User: The target is spermidine N(1)-acetyltransferase from Bacteroidota, possibly one domain of it, and the binder is a 93-residue minibinder. How does the starting design sit?
Target: MAKINSQLSNDNILLRKPEPEDLDFLYSLENDTNIWWVSDTRSPFSRWQIKQHIENSVYDIYTNKELRLIITDKHNGKALGVIDLFQYEPAHQRAGVGIVILQEYRNQKIAEQSLEIIIEYCFNIINLNQIWCCIDAKNLISIKLFKKFGFVKTGELKEWKKIGENKFEDVYLYQLKAMH
Starting binder: SDDERFDQFVDDDYSFEERVEILADAIRRLLREGKLSADEAADLRRKLASYRRRYLDARDGDDGDAGEEAMDRAYAGLVRMWVYLKKARRRPV

Here is the predicted structure of the unmutated complex.
């Protein structure tokens, strides 16, 4: 288990656990978006609620059934986004994956680098059999990103998201399986 | 360099055939370095040839969406092999 920190980084970015200093960043992110499709984003989060979640981040993925990682710029330490493993099920060697990059940092290959690092962690360190994600059918940017990393569409969740009065949209299930 | 091409495997500029060659070169290097056994390298080469054959068959067929899905699955096979070889590269000799 040596070198876990080196396995959660590359030359440009580091994926790290949340720290108390991330409170303002996470508050802004959580209240500006509901793209955490597996997180129940009920109502706007208070700073107190986000602080409690940060404090719980000291526990491992087996305890929390999730792992939230701040995507940081290695050169200046800035938080650029979040990448999460969620619904971790060790008995089935699977987890969901989600990623959010702040709008001002998009189109700089940050999501690509983060996904590459988490894929290596999932398959080569914690030895999952698969990771999966749910992507809105109309989110072509995310679909392209995940397909670039070998995710394959394996299902459709019909009318999964309500987007208006009597109006719903489909969500696609994508999976990446380990090589056997 | 071969290491740079391997590290940049998902770069949009590589064709499917170029990605096949990147993986073939990696298998040869890792076998030479003692990080793959002869049996393991042979199995990986068989899988690589199978992914290439499936991609070409799907590309050359006029199956529309079904052909595109088959090409996506072949590409996914290459990426899975890439991830596997990244792990093999870290093995002690």
């Amino acid at each position: 288990m040596a070198k876990i920190n080196s396995q959660l980084s590359n030359d440009n970015i580091l994926l790290r656990k949340p720290e108390p200093e991330d409170l303002d960043f996470l508050y802004s992110l959580e209240n500006d978006t509901n793209i955490w499709w597996v997180s129940d984003t009920r109502s706007p989060f208070s700073r107190w609620q986000i602080k409690q979640h940060i404090e719980n981040s000291v526990y491992d993925i087996y305890t929390n059934k999730e792992l939230r990682l701040i995507i940081t710029d290695k050169h200046n330490g800035k938080a650029l986004g979040v990448i999460d493993l969620f619904q971790y099920e060790p008995a089935h060697q699977r987890a969901g994956v989600g990623i959010v990059i702040l709008q001002e940092y998009r189109n700089q290959k940050i999501a690509e680098q983060s996904l590459e690092i988490i894929i290596e962690y999932c398959f080569n360190i914690i030895n999952l059999n698969q990771i999966w994600c749910c992507i809105d059918a109309k989110n072509l940017i995310s679909i392209k990103l995940f397909k670039k990393f070998g995710f394959v569409k394996t299902g459709e969740l019909k009318e999964w998201k309500k987007i208006g009065e009597n109006k719903f949209e489909d969500v696609y299930l994508y999976q990446l399986k380990a090589m056997h | 360099s071969d290491d740079e091409r391997f590290d940049q495997f998902v770069d949009d500029d590589y064709s499917f055939e170029e990605r096949v060659e990147i993986l073939a070169d990696a298998i040869r290097r890792l076998l030479r370095e003692g990080k793959l056994s002869a049996d393991e390298a042979a199995d990986l080469r068989r899988k690589l040839a199978s992914y290439r054959r499936r991609y070409l068959d799907a590309r050359d067929g006029d199956d529309g969406d079904a052909g595109e899905e088959a090409m996506d699955r072949a590409y996914a096979g290459l990426v899975r092999m890439w991830v596997y070889l990244k792990k093999a590269r870290r093995r002690p000799v």

Expert: All poses and binding outcomes here are computed predictions, not laboratory measurements. In the modelled complex, the binder's helix 4 does most of the work. Its V79 packs on the target's F149 and G150, A76 sits on G150, and R80, M81 and Y84 reach M179. Further along, W82, V83 and K86 meet the target's helical residues E116, I119 and E120, and K87 hydrogen-bonds to N127. Charge pairs frame the site: binder D12 with K148, D72 with K147, and K86 and R90 with the target's glutamates. From the binder's loop, V10 packs on K148 and F149, while K47 on helix 3 hydrogen-bonds to the backbone of H180.

User: Take D7S/A76P on that template. What happens?

Expert: A large predicted loss, so the template stays. D7, on helix 1, has only a marginal contact with the target's E116, and S7 has none. P76 still touches G150, but the pose shifts: V10 leaves F149, and the D12–K148 and D72–K147 salt bridges disappear, while D11 picks up K109 and K148. Proline tends to disturb a helix, which may be the cause, though the pair isn't separated.

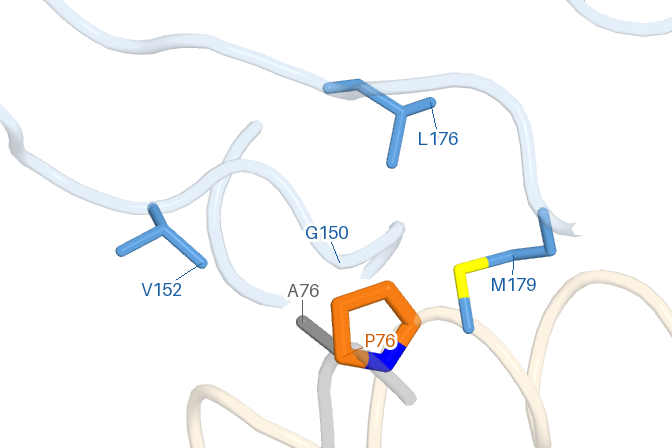
Close-up of A76P, with the old side chain gray, the new one orange and target residues G150, V152, L176 and M179 blue. Dashes in these pictures mark polar contacts in a single prediction; a bond that most other predictions lack is treated as absent in the text.

User: And D7N/R80Q?

Expert: This variant brings a predicted gain, and both substitutions enter the template. N7 keeps the faint contact with E116. At 80, on helix 4, arginine packs on the target's K177 and M179; glutamine keeps that packing and adds a side-chain hydrogen bond to the backbone of K177. Removing a positive charge beside a lysine probably helps, but D7N came along too.

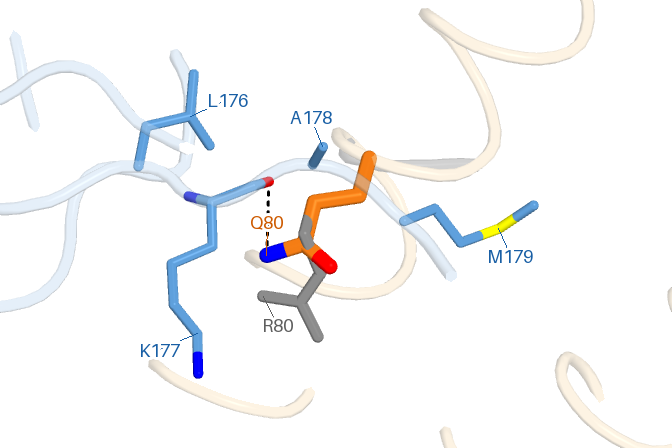
Close-up of R80Q beside target residues L176, K177, A178 and M179.

User: Next is D12L/Y84F/K87L/R90K. How does it compare?

Expert: Predicted binding is essentially unchanged, and the template is kept. L12 gives up the loop's salt bridge with K148. On helix 4, F84 packs on M179 as tyrosine did, L87 still packs on N124 but loses the hydrogen bond to N127, and K90 stays lightly placed near E120. K47 also gains packing on H180. These polar contacts may contribute little, or small effects may cancel.

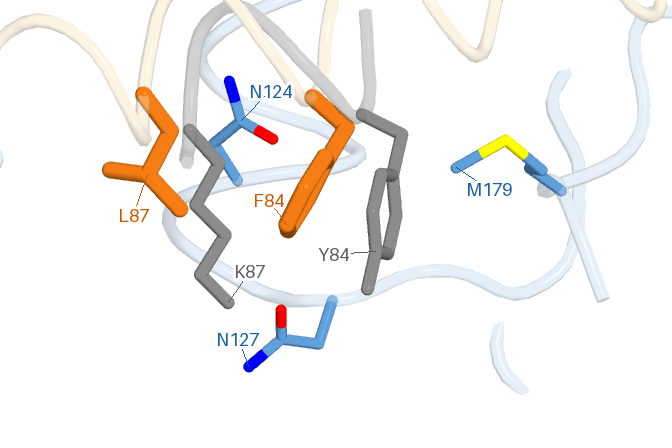
Close-up of K87L and Y84F with target residues N124, N127 and M179.

User: What does D72E/Q80R do?

Expert: It gives a predicted loss, so neither substitution is kept. E72 preserves the helix 4 salt bridge with the target's K147. R80 packs on K177, A178 and M179 but lacks glutamine's hydrogen bond to the backbone of K177. Putting positive charge back next to K177 is a plausible reason, although the longer acid at 72 can't be ruled out.

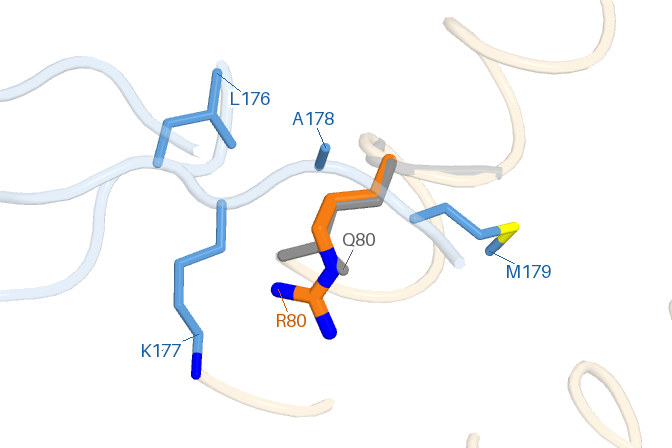
Close-up of Q80R near target residues L176, K177, A178 and M179.

User: Suppose the variant is K47L/R73A.

Expert: No real change is predicted, and the template stands. On helix 3, L47 swaps the hydrogen bond to the backbone of H180 for packing on M179. On helix 4, A73 keeps only a trace of arginine's packing on the target's V152. The greasy contact with M179 perhaps offsets what is lost.

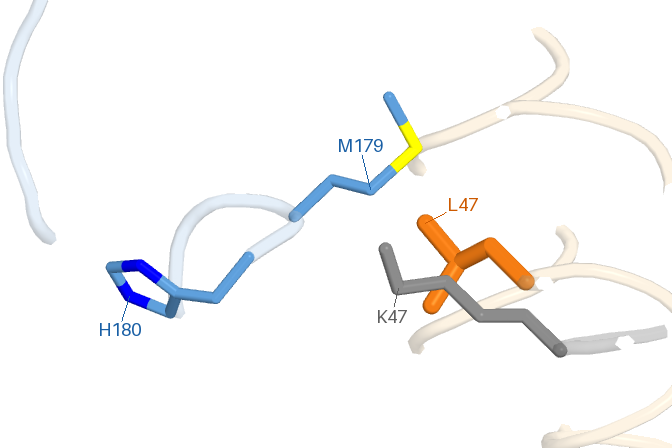
Close-up of K47L with target residues M179 and H180.

User: How about K47M/A76V/V83L/K87V?

Expert: A large predicted loss; the template remains. M47 packs on M179 instead of bonding to H180. V76 spreads over G150 and V152, L83 keeps I119 but loses its backbone hydrogen bond to N124, and V87 nearly loses N124 and drops N127. Nearby, R73, Y75 and Q80 each lose a packing contact. Extra bulk at 76 and 83 may push helix 4 out of place, but four substitutions together leave the cause open.

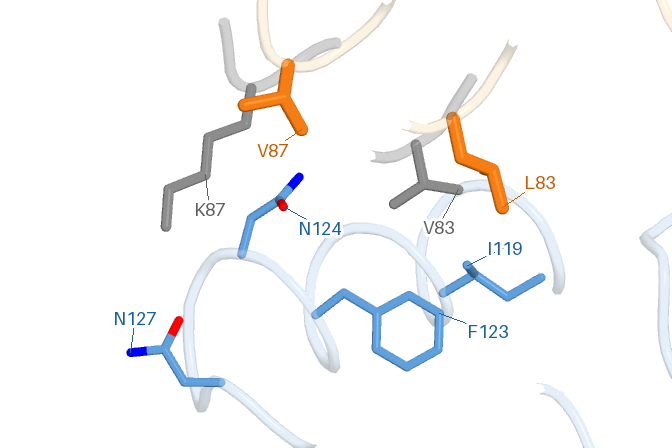
Close-up of V83L and K87V around target residues I119, F123, N124 and N127.

User: Now K47Q/V83P.

Expert: The predicted loss is large, and the template doesn't change. In the template, K47 bonds to the backbone of H180, while V83 packs on I119 and its backbone bonds to N124. The variant has no reliably predicted placement, so new contacts can't be read. Proline within helix 4 is the likelier culprit, since it tends to break helices, but K47Q isn't tested alone.

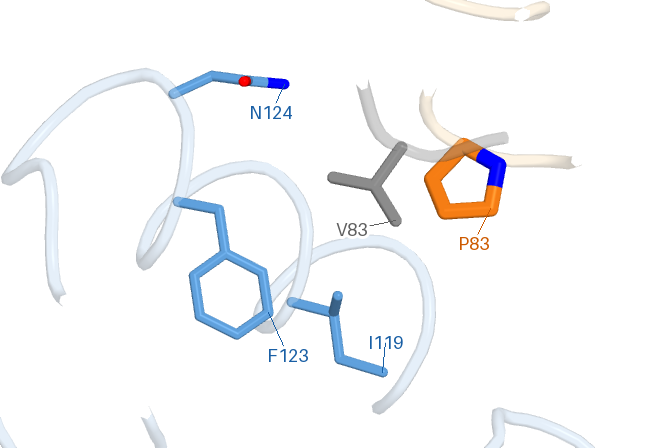
Close-up of V83P with target residues I119, F123 and N124.

User: And Y51W/A76V/V79T/K86E?

Expert: Another large predicted loss, with nothing carried forward. The template's Y51, on helix 3, only grazes M179, but the other three positions matter more on paper: A76 packs on G150, V79 on F149 and G150, and K86 pairs with E116 and E120. The model can't settle on a pose for the variant. K86E sets a negative charge facing two target glutamates, a likely source of repulsion, though not a proven sole cause.

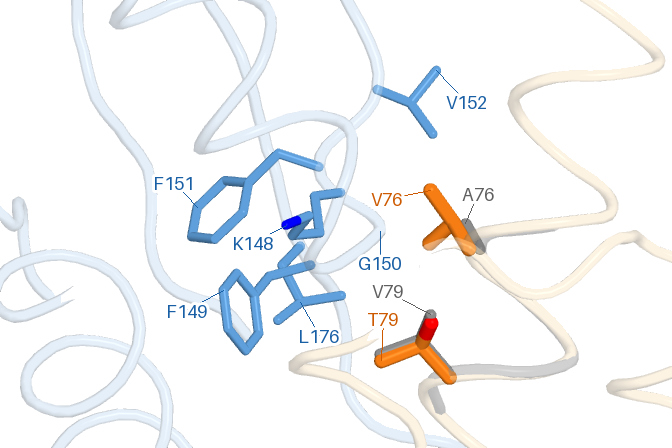
Close-up of V79T and A76V, laid onto the earlier design's pose, with target residues K148, F149, G150, F151, V152 and L176.

User: What about A76N/K86F?

Expert: This too is a large predicted loss, and the template stays. A76 rests on G150, and K86 holds salt bridges to E116 and E120. The variant's binding position is again too uncertain to interpret. Phenylalanine can't make those charge pairs, and asparagine is bulkier than alanine; either could hurt.

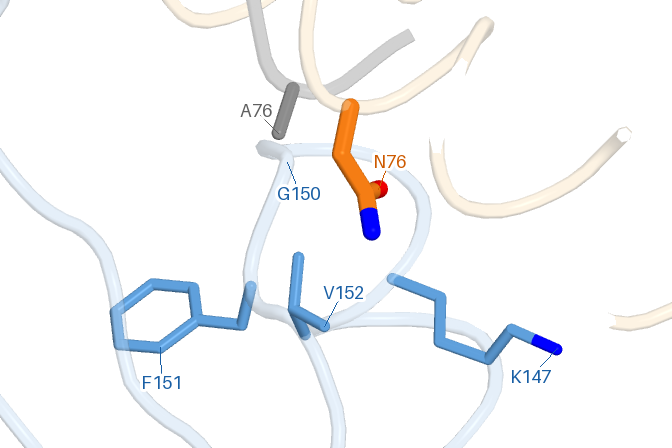
Close-up of A76N by target residues K147, G150, F151 and V152.

User: Try V10F/D11S/A76S/R90K.

Expert: A predicted gain, so all four join the template. In the loop, V10 packs on K148 and F149; F10 packs on E116 and F149, and its backbone hydrogen-bonds to K148. S11, like D11, has no steady contact. S76 stays on G150 and adds a side-chain hydrogen bond to its backbone, K90 forms a salt bridge with E120, and D12 gains one with K109. A larger aromatic surface against F149 is a reasonable contributor, but the four aren't separated.

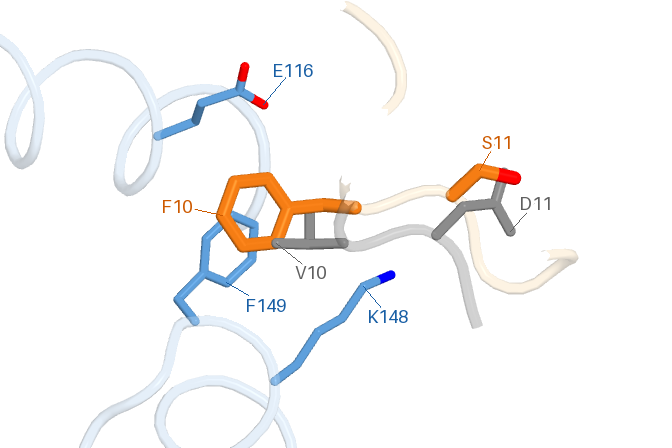
Close-up of V10F and D11S with target residues E116, K148 and F149.

User: From that template, D72L/S76V?

Expert: A large predicted loss, and the template is retained. L72 has no steady contact where D72 paired with K147. V76 packs on G150 and V152 but loses serine's hydrogen bond to the G150 backbone. Y75 also leaves G150, and Q80 trades packing on K177 for a hydrogen bond to its backbone. Losing the negative charge opposite K147 probably costs something, as may the bulkier 76.

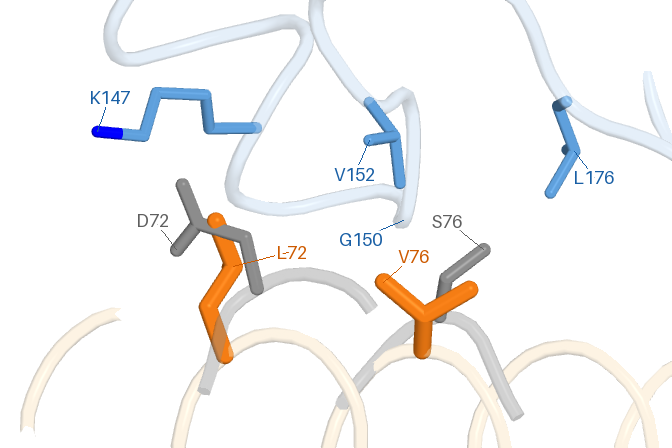
Close-up of S76V and D72L near target residues K147, G150, V152 and L176.

User: Then R73L/K87Y?

Expert: Predicted binding holds level, so the template is unchanged. L73 packs on V152 just as arginine did. Y87 still packs on N124 but lacks lysine's hydrogen bond to N127. Both sites on helix 4 seem to accept a different side chain as long as some packing remains.

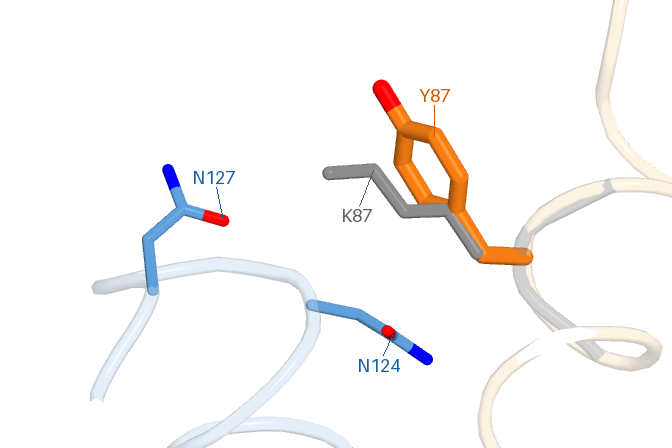
Close-up of K87Y with target residues N124 and N127.

User: How does F10T/D72R/R73L/Q80E fare?

Expert: Badly: a large predicted loss, leaving the template as it is. T10 packs on K148 and F149 but loses the E116 contact and the backbone hydrogen bond. R72 replaces a salt bridge with a positive charge near K147, so repulsion is a sensible suspect. L73 keeps V152, and E80 keeps K177 and M179. Elsewhere, D12 loses K109, L44 loses M179 and K87 loses N127, while Y51 gains M179 and V83 gains I119.

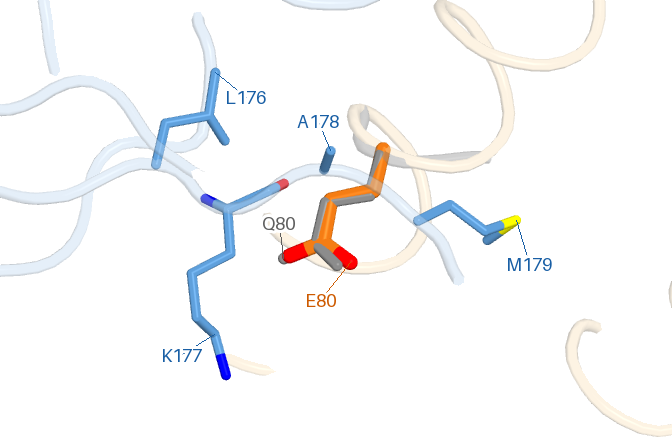
Close-up of Q80E beside target residues L176, K177, A178 and M179.

User: And F10R/R73E?

Expert: It shows a predicted loss, and the template stays. R10 gains salt bridges with the target's E112 and E116 and still packs on F149, but it brings positive charge close to K148 and lacks phenylalanine's backbone hydrogen bond. E73 still packs on V152. D12 loses K109 and K87 loses N127, despite new packing by K47 on M179 and V83 on I119. Repulsion from K148 may outweigh the new pairs, though R73E could share the blame.

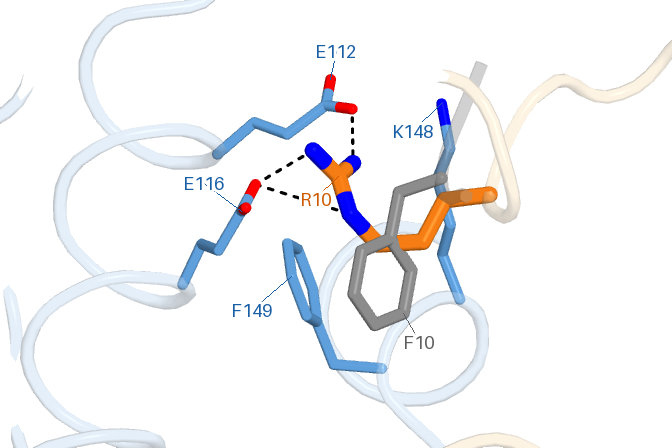
Close-up of F10R around target residues E112, E116, K148 and F149.

User: What if the variant is D12S/L31A?

Expert: Practically no predicted change, and the template is kept. D12 bridges K109 and K148 but also lies near the like-charged E112; S12 only brushes K148. L31, on helix 2, has no steady target contact before or after. Relief from E112 may balance the lost attraction.

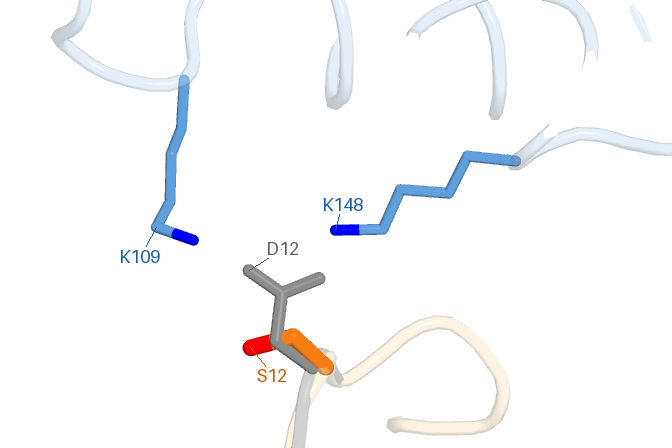
Close-up of D12S with target residues K109 and K148.

User: Last, D72V/V79M.

Expert: A large predicted loss, so the template stands. V72 packs on V152 in place of the salt bridge with K147. M79 keeps F149 and G150 and adds I119, while L44 loses M179 and Q80 gains a hydrogen bond to the backbone of K177. Added contacts don't rescue it; the missing charge at 72 is a likely factor, with M79's extra length another possibility.

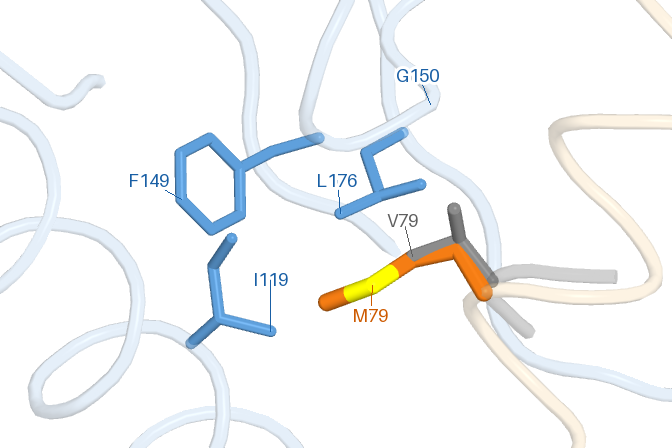
Close-up of V79M by target residues I119, F149, G150 and L176.

User: Which design is the overall best?

Expert: It is the template carrying D7N, V10F, D11S, A76S, R80Q and R90K, with a large predicted gain over the start.
Final binder: SDDERFNQFFSDDYSFEERVEILADAIRRLLREGKLSADEAADLRRKLASYRRRYLDARDGDDGDAGEEAMDRAYSGLVQMWVYLKKARKRPV

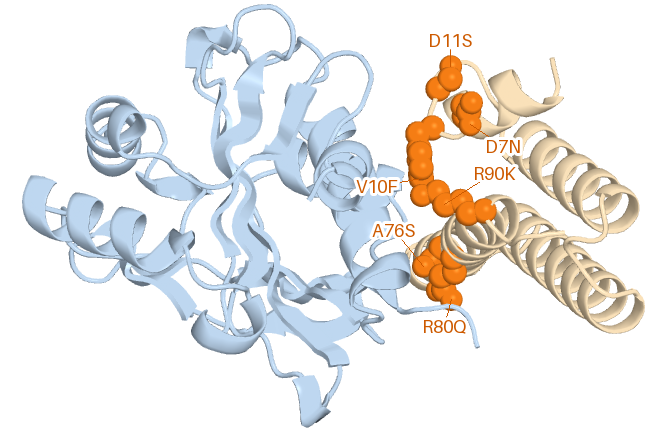
The whole final complex, with the target pale blue, the binder pale orange and the side chains that differ from the start as orange spheres.

User: So what does this target want from a binder?

Expert: The predictions favor a helix lying closely along G150, with a small residue at 76: alanine and serine sit in the better designs, while every variant with proline, valine or asparagine there loses heavily, always alongside other substitutions. Position 72 favors an acid facing K147; leucine, valine and arginine all appear in large losses, and even glutamate appears in a smaller one. At 80, neutral glutamine looks better than arginine beside K177. At 10, phenylalanine against F149 is favored over threonine or arginine, with the same caution about combined edits.

Keep valine at 79 and 83, where no tested replacement appears in a successful variant, and avoid proline within helix 4. Keep lysine at 86, facing E116 and E120, rather than an acid or an aromatic. Positions 12, 73 and 87 look more forgiving: some replacements there leave predicted binding level, even when a salt bridge or hydrogen bond goes. The broader lesson is that counting new contacts isn't enough; fit against G150 and charge matched to the nearby lysines and glutamates seem to matter more.